# Substitutions at a Nanobody Interface: Phosphoribosyl-ATP Pyrophosphatase

The target is phosphoribosyl-ATP pyrophosphatase from Euryarchaeota; the sequence may be one domain of it.

Target: MILDELYDVLMDRKINPKEGSYTSKLLYHQKGVNKILEKLGEECVELILAVKDGKREEIVYETADLVYHLLVLLVKLDIKLEEIWKELERRRK

Starting binder, a nanobody numbered sequentially: QVQLAESGGGLVQPGGSLRLSCSASGGYDSFKIMGWYRQAPGKQRELVASIRIRGSGKTNYADSVKGRFTISRDNVEKRVYLEMNNLKPEDTAVYYCNADTPIEGYWGQGTQVTVSS

In silico complex, binder last:
């Protein structure tokens, strides 16, 4: 539910870009999808650092931030979030 | 009600220094990144420097300012700063404070920096 809602907001930033919005800046960066891939790598490092620091609040924040960037990537590639849910359901069996 | 206020601009000779400050009233805890953009007459607004508000405080700089400018944050006072050293005429521009949440972007009104003999 919350991830589906977030996905829809991010899709709105693709369809109706807002100048200055971080999401729109990523989706329309002149480097294309490579900018989003760069950010995924950087945010993985932030999560690693948060875990090594042992600060629970920062771990939660960086985990949520990584999930956010994954959703931006899916929006960029026009992959529907339900495709991810179907794959996860398959793995639960 | 996010408001960004810049200060510290002015006229300076080449080789001189300025320190820009940006204060945020409201919304600071939701910012992912803050930074400075600049726009010279007839040119597009360009990123100068940015700093991650949470976590490591990772910085990013335009190639044209690396080694001369330093961005920093004060999360207690909810401010970011841009220390500008060895200023050059090509640094002349209106400098804008920017703050981004994932969803929304916010801008200050801008402060003029002029580097001239």
């Amino acid at each position: 539910m919350i991830l589906d809602e977030l996905y829809d907001v991010l899709m709105d930033r693709k369809i109706n870009p807002k100048e200055g919005s971080y999401t729109s800046k990523l989706l329309y960066h002149q480097k294309g999808v490579n900018k989003i891939l760069e950010k995924l790598g950087e945010e993985c490092v932030e999560l690693i650092l948060a875990v090594k620091d042992g600060k629970r609040e920062e771990i939660v924040y960086e985990t949520a931030d990584l999930v956010y960037h994954l959703l931006v990537l899916l929006v960029k590639l026009d992959i529907k979030l339900e495709e991810i849910w179907k794959e996860l359901e398959r793995r639960r069996k | 009600q996010v408001q960004l206020a810049e200060s510290g601009g002015g006229l300076v000779q080449p080789g001189g220094s300025l320190r820009l400050s940006c204060s945020a009233s409201g919304g600071y805890d939701s910012f992912k990144i803050m930074g400075w953009y600049r726009q010279a007459p007839g040119k597009q607004r360009e990123l100068v420097a940015s700093i991650r508000i949470r976590g490591s405080g990772k910085t990013n700089y335009a190639d044209s300012v690396k080694g001369r400018f330093t961005i920093s944050r004060d999360n207690v006072e909810k401010r970011v700063y841009l220390e500008m050293n060895n200023l050059k005429p090509e640094d002349t521009a209106v400098y804008y404070c920017n703050a981004d949440t994932p969803i929304e972007g916010y801008w200050g009104q801008g402060t003029q920096v002029t580097v001239s003999s």

Every structure and every outcome below is computed from models of the interface; none is measured in an experiment.

## S56T and G105N

The first candidate changes the binder at S56 in CDR2 and G105 in CDR3. Predicted binding to the target after S56T and G105N: reduced, tentatively. The starting design therefore remains the template, the best design so far.

In the template, S56 hydrogen-bonds to the target's E46 through both its backbone and its side chain, while G105 only grazes G20 and S21. The model does not settle on a placement for T56 or N105. N105 adds bulk where glycine has no side chain, so crowding may contribute, but the two effects cannot be separated.

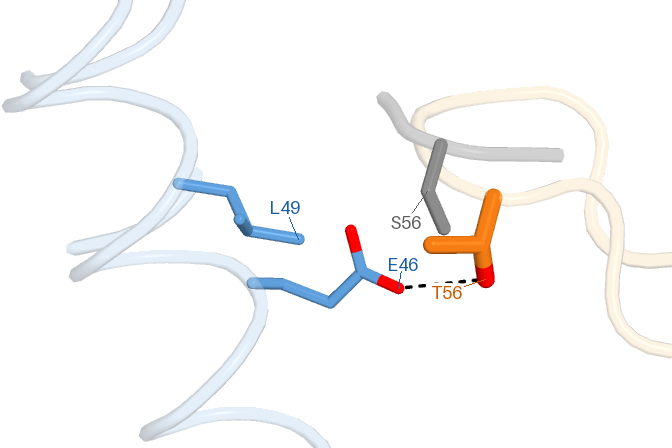
Close-up of S56T, with the old side chain in gray, the new one in orange, and target residues E46 and L49 in blue. Here and below, any dashes link polar atoms that lie close in one sampled model; the text counts only contacts that most of the models share.

## S56R and D100Q

Change: S56R in CDR2 and D100Q in CDR3. Predicted effect on the binder's hold on the target: tighter. This candidate becomes the new template.

R56 keeps the backbone hydrogen bond to E46 and adds packing against L49. At position 100, D100 packs on Y22 and forms a salt bridge with K25; Q100 gives up the charge pair but rests against both residues. Elsewhere, the binder's K58 gains a salt bridge with E42, T101 gains a backbone-to-backbone hydrogen bond with Y22, and N98 loses its hydrogen bond to K25. The long, positive R56 plausibly suits the acidic surroundings of E46, though the gain belongs to the pair.

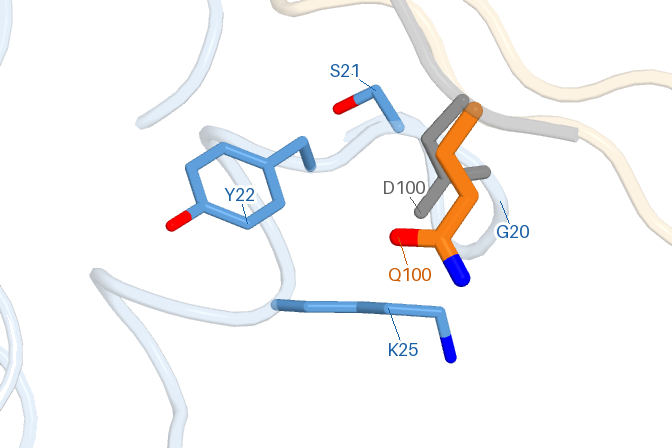
Close-up of D100Q beside target residues G20, S21, Y22 and K25.

## R54K and G105F

Together, R54K in CDR2 and G105F in CDR3 are predicted to make the binder hold the target much worse. The template stays.

R54 forms a salt bridge with the target's E58 and packs on Y61; G105 makes only light contact with G20 and S21. Neither new side chain has a reliable modelled position. Lysine keeps the positive charge at 54, so charge alone does not explain the drop. The large F105 may crowd the loop around G20, but this candidate does not isolate it.

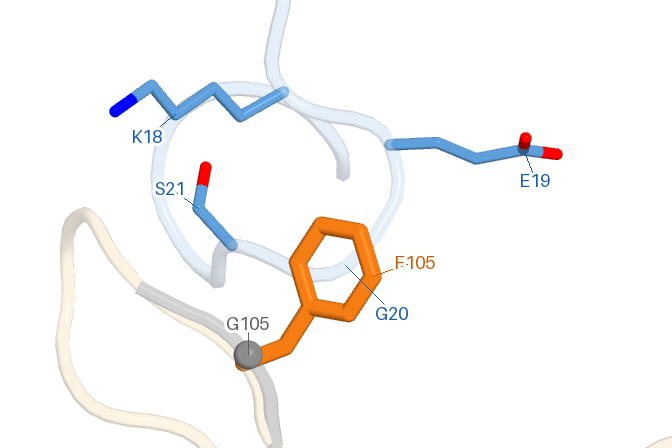
Close-up of G105F, laid onto the earlier design's pose, near target residues K18, E19, G20 and S21.

## R54M, I103A and E104K

Predicted binding to the target after R54M, I103A and E104K: sharply reduced, tentatively. The template is kept.

Three template contacts are at stake. R54 pairs with E58 and packs on Y61. In CDR3, I103 packs on V9 and makes a backbone hydrogen bond to R13, while E104 forms salt bridges with R13 and K18. The replacements have no dependable placement. The clearest concern is E104K, which puts a positive charge where the target already offers two; repulsion is a likely part of the loss, but only a part that can be inferred.

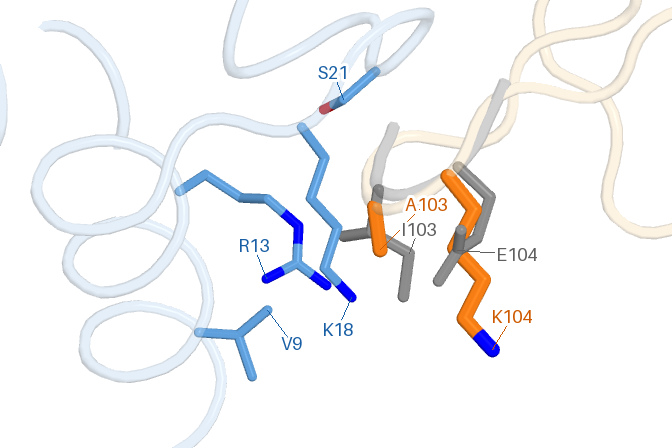
Close-up of I103A and E104K with target residues V9, R13, K18 and S21.

## R54L and K58R

Change: R54L and K58R, both in CDR2. Predicted effect on the binder's hold on the target: much looser. The template does not change.

R54 reaches E58 and Y61, and K58 both packs on E42 and pairs with its charge. L54 cannot form a salt bridge, whereas R58 still carries a positive charge. With no trustworthy pose for either, the contacts do not say which substitution does the damage. The useful point is that matching charge at 58 does not guarantee an equivalent fit.

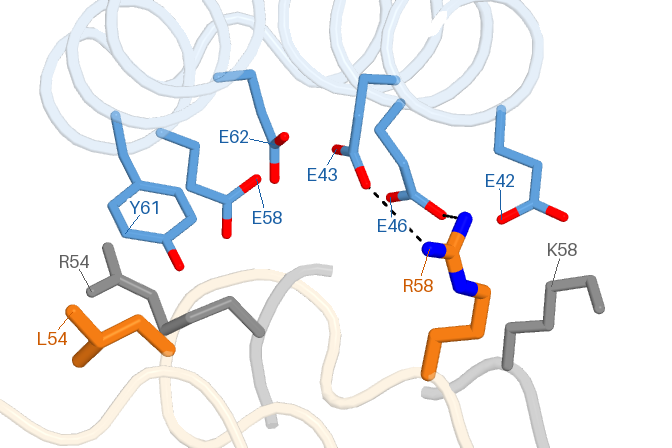
Close-up of K58R and R54L among target residues E42, E43, E46, E58, Y61 and E62.

## R52V and P102S

Annotation for the binder: R52V in CDR2 with P102S in CDR3 is predicted to make it bind the target much worse. The template carries on unchanged.

R52 forms salt bridges with four acidic target residues, E43, E46, E62 and D65, and packs on E46. P102 shares backbone hydrogen bonds with T23 and packs on Y68. The new residues cannot be placed with confidence. Valine is uncharged and cannot answer that acidic cluster, a probable cost, although P102S may contribute as well.

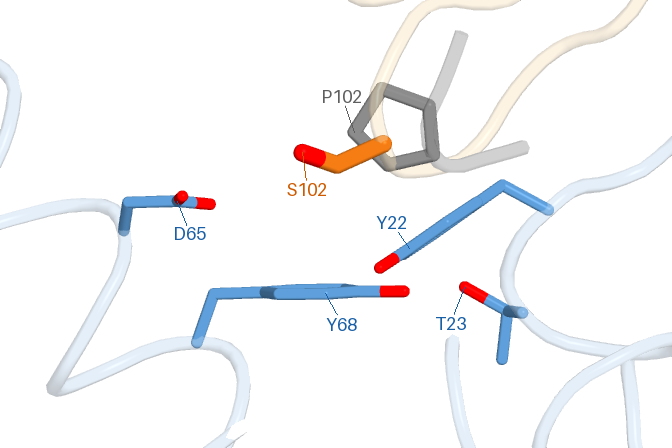
Close-up of P102S with target residues Y22, T23, D65 and Y68.

## R52K, I103K and E104I

Predicted binding to the target after R52K in CDR2 and I103K and E104I in CDR3: reduced, tentatively. The template stays in place.

Here the new contacts are visible. K52 keeps salt bridges with E43, E62 and D65 but loses both the salt bridge and the packing at E46. K103 gives up I103's packing on V9 and backbone hydrogen bond to R13, keeping only slight contact nearby. I104 loses the salt bridges to R13 and K18 and merely brushes E19, G20 and S21. R56 gains packing on A50 and a backbone hydrogen bond to E62, but K32 loses its salt bridge with E43, and K58 trades its salt bridge with E42 for packing on E46. An inferred cause is charge: K103 sits near R13 and K18 just as E104's negative charge disappears.

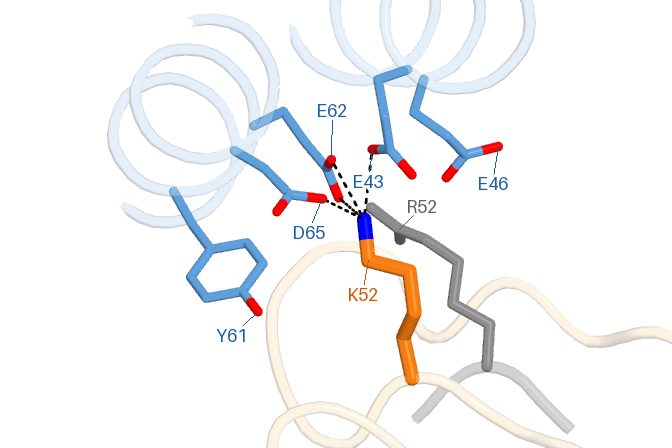
Close-up of R52K with target residues E43, E46, Y61, E62 and D65.

## R56K and P102S

Change: R56K in CDR2 and P102S in CDR3. Predicted effect on the binder's hold on the target: much looser. The template is retained.

R56 holds E46 through a backbone hydrogen bond and packs on L49; P102 hydrogen-bonds to T23 through its backbone and packs on Y68. Neither replacement settles in the model. K56 preserves the charge, while S102 puts a small polar group beside aromatic Y68, where it probably packs less well. That makes P102S a suspect, not a proven cause.

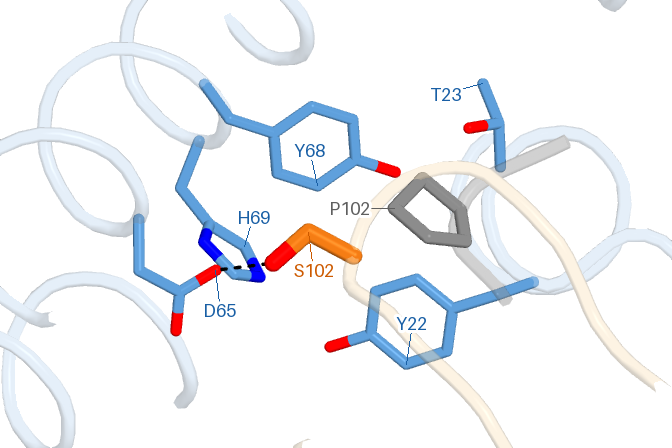
Close-up of P102S with target residues Y22, T23, D65, Y68 and H69.

## G55E and K58N

In CDR2, G55E and K58N together are predicted to make the binder bind the target much worse. The template remains.

G55 lies lightly against E46 and E62, and K58 packs on E42 while pairing with its charge. The model gives no firm position for E55 or N58. Both substitutions move the binder's charge in the same direction: one adds a negative group near target glutamates, and the other removes a positive one. Electrostatic repulsion is therefore a reasonable inference for the pair.

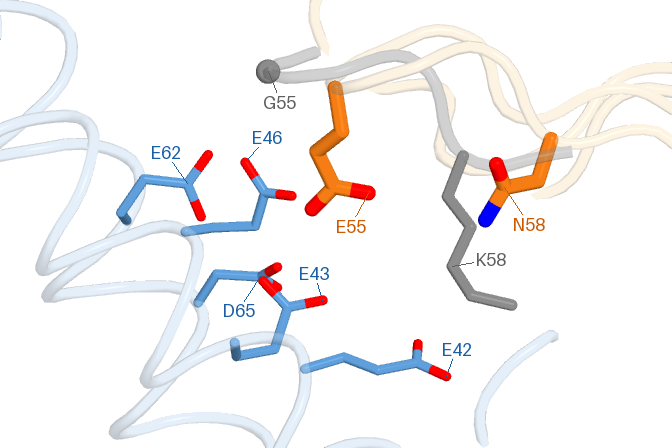
Close-up of G55E and K58N with target residues E42, E43, E46, E62 and D65.

## R54I, Q100D and E104N

Predicted binding to the target after R54I, Q100D and E104N: sharply reduced, tentatively. The template is unchanged.

R54 reaches E58 and Y61 from CDR2. In CDR3, Q100 packs on Y22 and K25, and E104 pairs with R13 and K18. The modelled placements of all three replacements are unreliable. N104 lacks the negative charge that meets R13 and K18, which may matter. Q100D cannot be blamed on this evidence, since it arrives with two other substitutions.

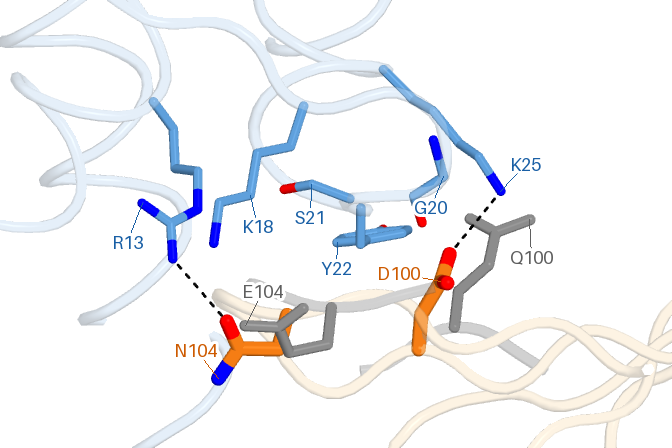
Close-up of E104N and Q100D with target residues R13, K18, G20, S21, Y22 and K25.

## F31L and R54Y

Change: F31L in CDR1 and R54Y in CDR2. Predicted effect on the binder's hold on the target: looser. The template holds its place.

F31 has only marginal contact with Y61, while R54 packs on that same residue and pairs with E58. Tyrosine could in principle pack against Y61, but no clear pose supports this, and L31 is equally unresolved. The contacts do not explain the result.

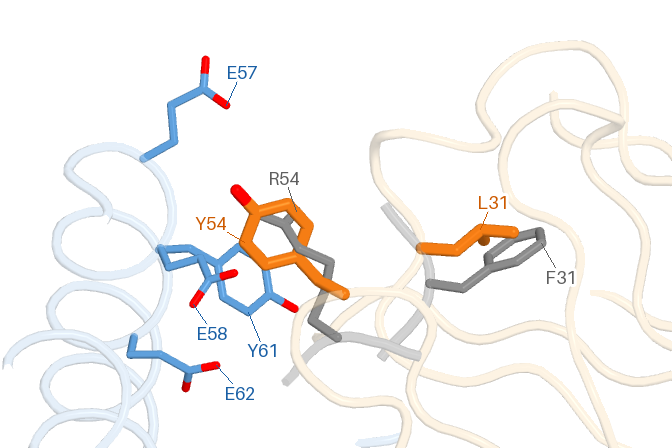
Close-up of R54Y and F31L with target residues E57, E58, Y61 and E62.

## K32Y and K58N

Annotation for the binder: K32Y in CDR1 with K58N in CDR2 is predicted to make it bind the target much worse. The template goes forward as it was.

K32 packs on Y22 and forms salt bridges with E43 and D65; K58 packs on and pairs with E42. Neither Y32 nor N58 has a well-defined place in the model. Losing K58's positive charge opposite E42 is one plausible cost, but K32Y also removes a charge, so the pair leaves the question open.

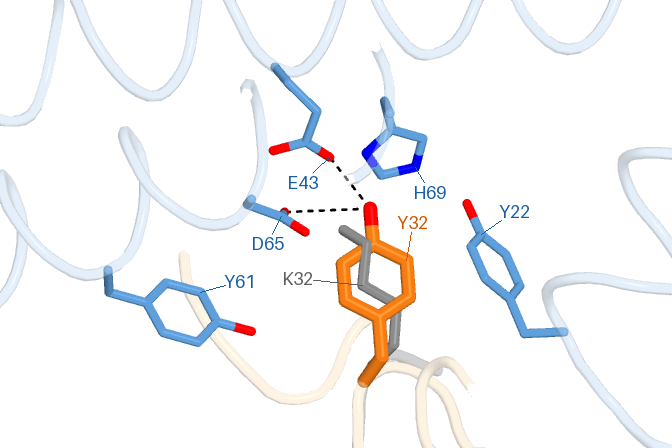
Close-up of K32Y with target residues Y22, E43, Y61, D65 and H69.

## K32Y, R54G and G57V

Predicted binding to the target after K32Y in CDR1 and R54G and G57V in CDR2: strongly improved, tentatively. This candidate becomes the template.

Y32 packs on Y22 and D65 and hydrogen-bonds to D65, replacing K32's salt bridges. G54 loses R54's salt bridge with E58 and touches Y61 only lightly. Position 57 has no steady target contact before or after. Meanwhile R52 exchanges packing on E46 for packing on Y61, and R56 gains packing on A50 and a backbone hydrogen bond to E62. There are losses too: Y37 gives up its hydrogen bond to K25, and E104 its salt bridge with R13. Removing the bulky R54 may free space for R52 beside Y61, but no single substitution can claim the gain.

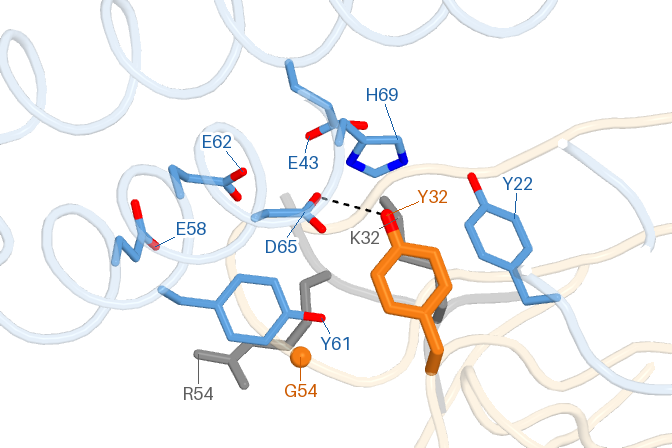
Close-up of K32Y and R54G with target residues Y22, E43, E58, Y61, E62, D65 and H69.

## G54S, I103F and G105L

Change: G54S in CDR2, and I103F and G105L in CDR3. Predicted effect on the binder's hold on the target: looser. The template stands.

S54 packs on Y61 more firmly than G54 does. F103 leaves V9 and R13 to pack on I2, E5 and L6, keeping the backbone hydrogen bond to R13 but losing the one to S21. L105 packs on G20 in place of a backbone-to-backbone hydrogen bond. Y37 gains contacts with G20 and K25, yet Y32 loses its hydrogen bond to D65, R52 its salt bridge with E46, and R56 its packing on A50. The larger CDR3 side chains may shift the binder, which would fit these scattered changes.

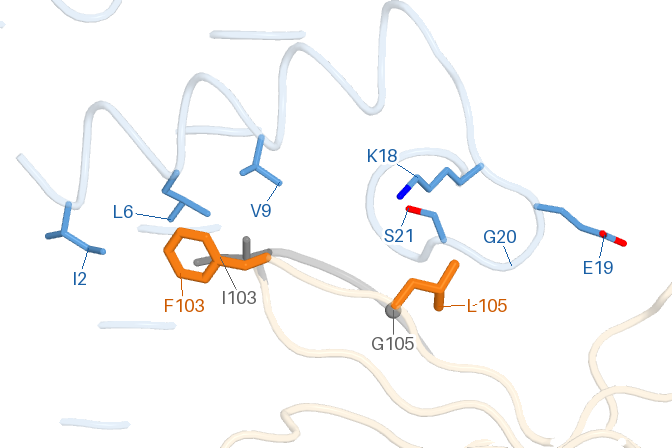
Close-up of I103F and G105L, the old binder laid onto the new pose, with target residues I2, L6, V9, K18, E19, G20 and S21.

## Q100D and P102L

In CDR3, Q100D and P102L together are predicted to make the binder bind the target better. This candidate becomes the template.

Q100 packs on K25; D100 instead hydrogen-bonds through its side chain to the backbone of Y22. P102 gives up backbone hydrogen bonds to S21 and T23, while L102 packs on both Y22 and Y68. Y37 packs on G20 and regains its hydrogen bond to K25, and R45 packs on E19. In exchange, R56 loses contacts with A50 and E62, and with the binder's own D53. Leucine's larger nonpolar surface plausibly suits the two tyrosines, although Q100D shares in the result.

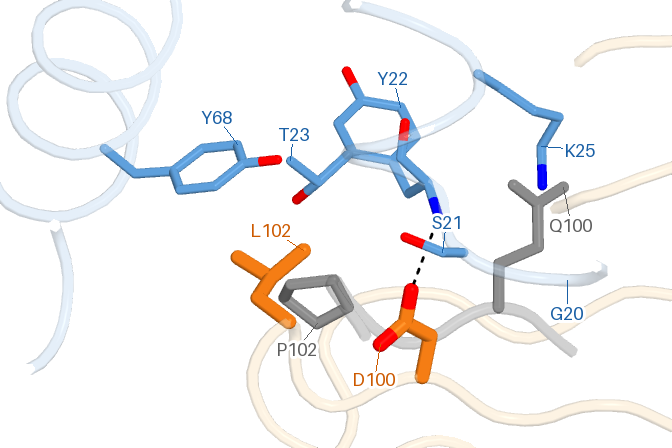
Close-up of P102L and Q100D with target residues G20, S21, Y22, T23, K25 and Y68.

## R56S and L102P

Predicted binding to the target after R56S in CDR2 and L102P in CDR3: sharply reduced, tentatively. The template is kept.

R56 forms a salt bridge with E46; S56 manages a hydrogen bond to it. L102 packs on Y22 and Y68, whereas P102 reaches only Y68. A lost charge pair and a smaller nonpolar contact may both contribute to the predicted loss, but their shares remain unknown.

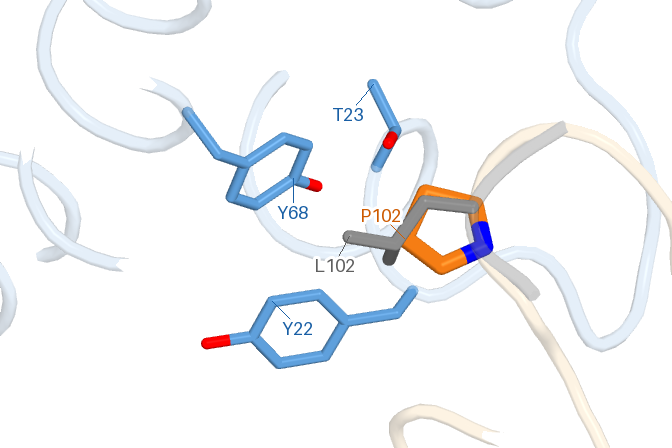
Close-up of L102P with target residues Y22, T23 and Y68.

## Y32H, R56H and N98H

Annotation for the binder: Y32H in CDR1, R56H in CDR2 and N98H in CDR3 are together predicted to make it bind the target much worse. The template does not move.

Y32 packs on Y22 and D65 and hydrogen-bonds to D65; H32 has only a hydrogen bond to Y61. R56's salt bridge with E46 becomes a hydrogen bond from H56. H98 packs on G20, which N98 only skims, and Y37 gains a hydrogen bond to the backbone of G20. These additions apparently do not compensate, perhaps because histidine is a less reliably charged partner for E46 than arginine.

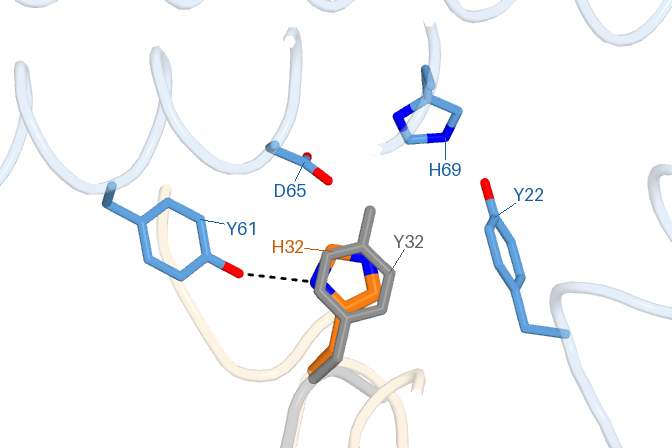
Close-up of Y32H with target residues Y22, Y61, D65 and H69.

## The final design

The best design overall is the template from Q100D and P102L. It differs from the start by K32Y, R54G, S56R, G57V and P102L; position 100 has returned to D. Its predicted binding is far better than that of the starting design, and its modelled interface is confident.

Final design: QVQLAESGGGLVQPGGSLRLSCSASGGYDSFYIMGWYRQAPGKQRELVASIRIGGRVKTNYADSVKGRFTISRDNVEKRVYLEMNNLKPEDTAVYYCNADTLIEGYWGQGTQVTVSS

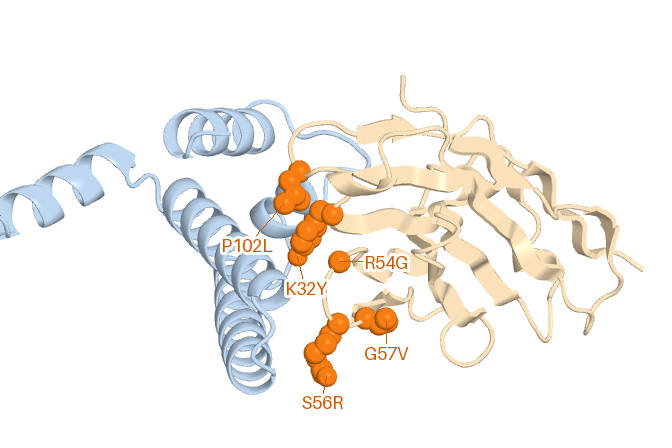
The whole final complex, with the target in pale blue, the binder in pale orange, and side chains that differ from the start as orange spheres.

## What this target wants from a binder

The predictions favor positive side chains in CDR2 facing the target's acidic surface. R52 pairs with E43, E62 and D65, and both replacements tried there, V and K, accompany predicted losses. R56 pairs with E46; S, K and H each fare worse in its place, always in company. K58 pairs with E42 and E43, despite the target's K39 nearby, and neither R nor N succeeds in the combinations tried. Negative charge here, as in G55E, looks unwise.

Around Y22 and Y68, the predictions favor nonpolar or aromatic surface. Y32 packs on Y22 and also hydrogen-bonds to D65, though it appears in one losing pair as well as in the largest gain. L102 packs on both tyrosines. Serine at 102 appears only in losing pairs. I103 is best left to pack on V9: A, K and F all accompany predicted losses.

Some positions call for caution. At 100, both D and Q occur in candidates predicted to improve, so neither is essential. At 54, glycine belongs to the largest predicted gain, while K, M, L, I, Y and S all appear in candidates predicted to be worse; glycine seems preferable, but its partners prevent certainty. G105 is best kept, since N, F and L all coincide with predicted losses. E104 should not become K, I or N without good reason, although its salt bridges are absent from the final interface's main contacts.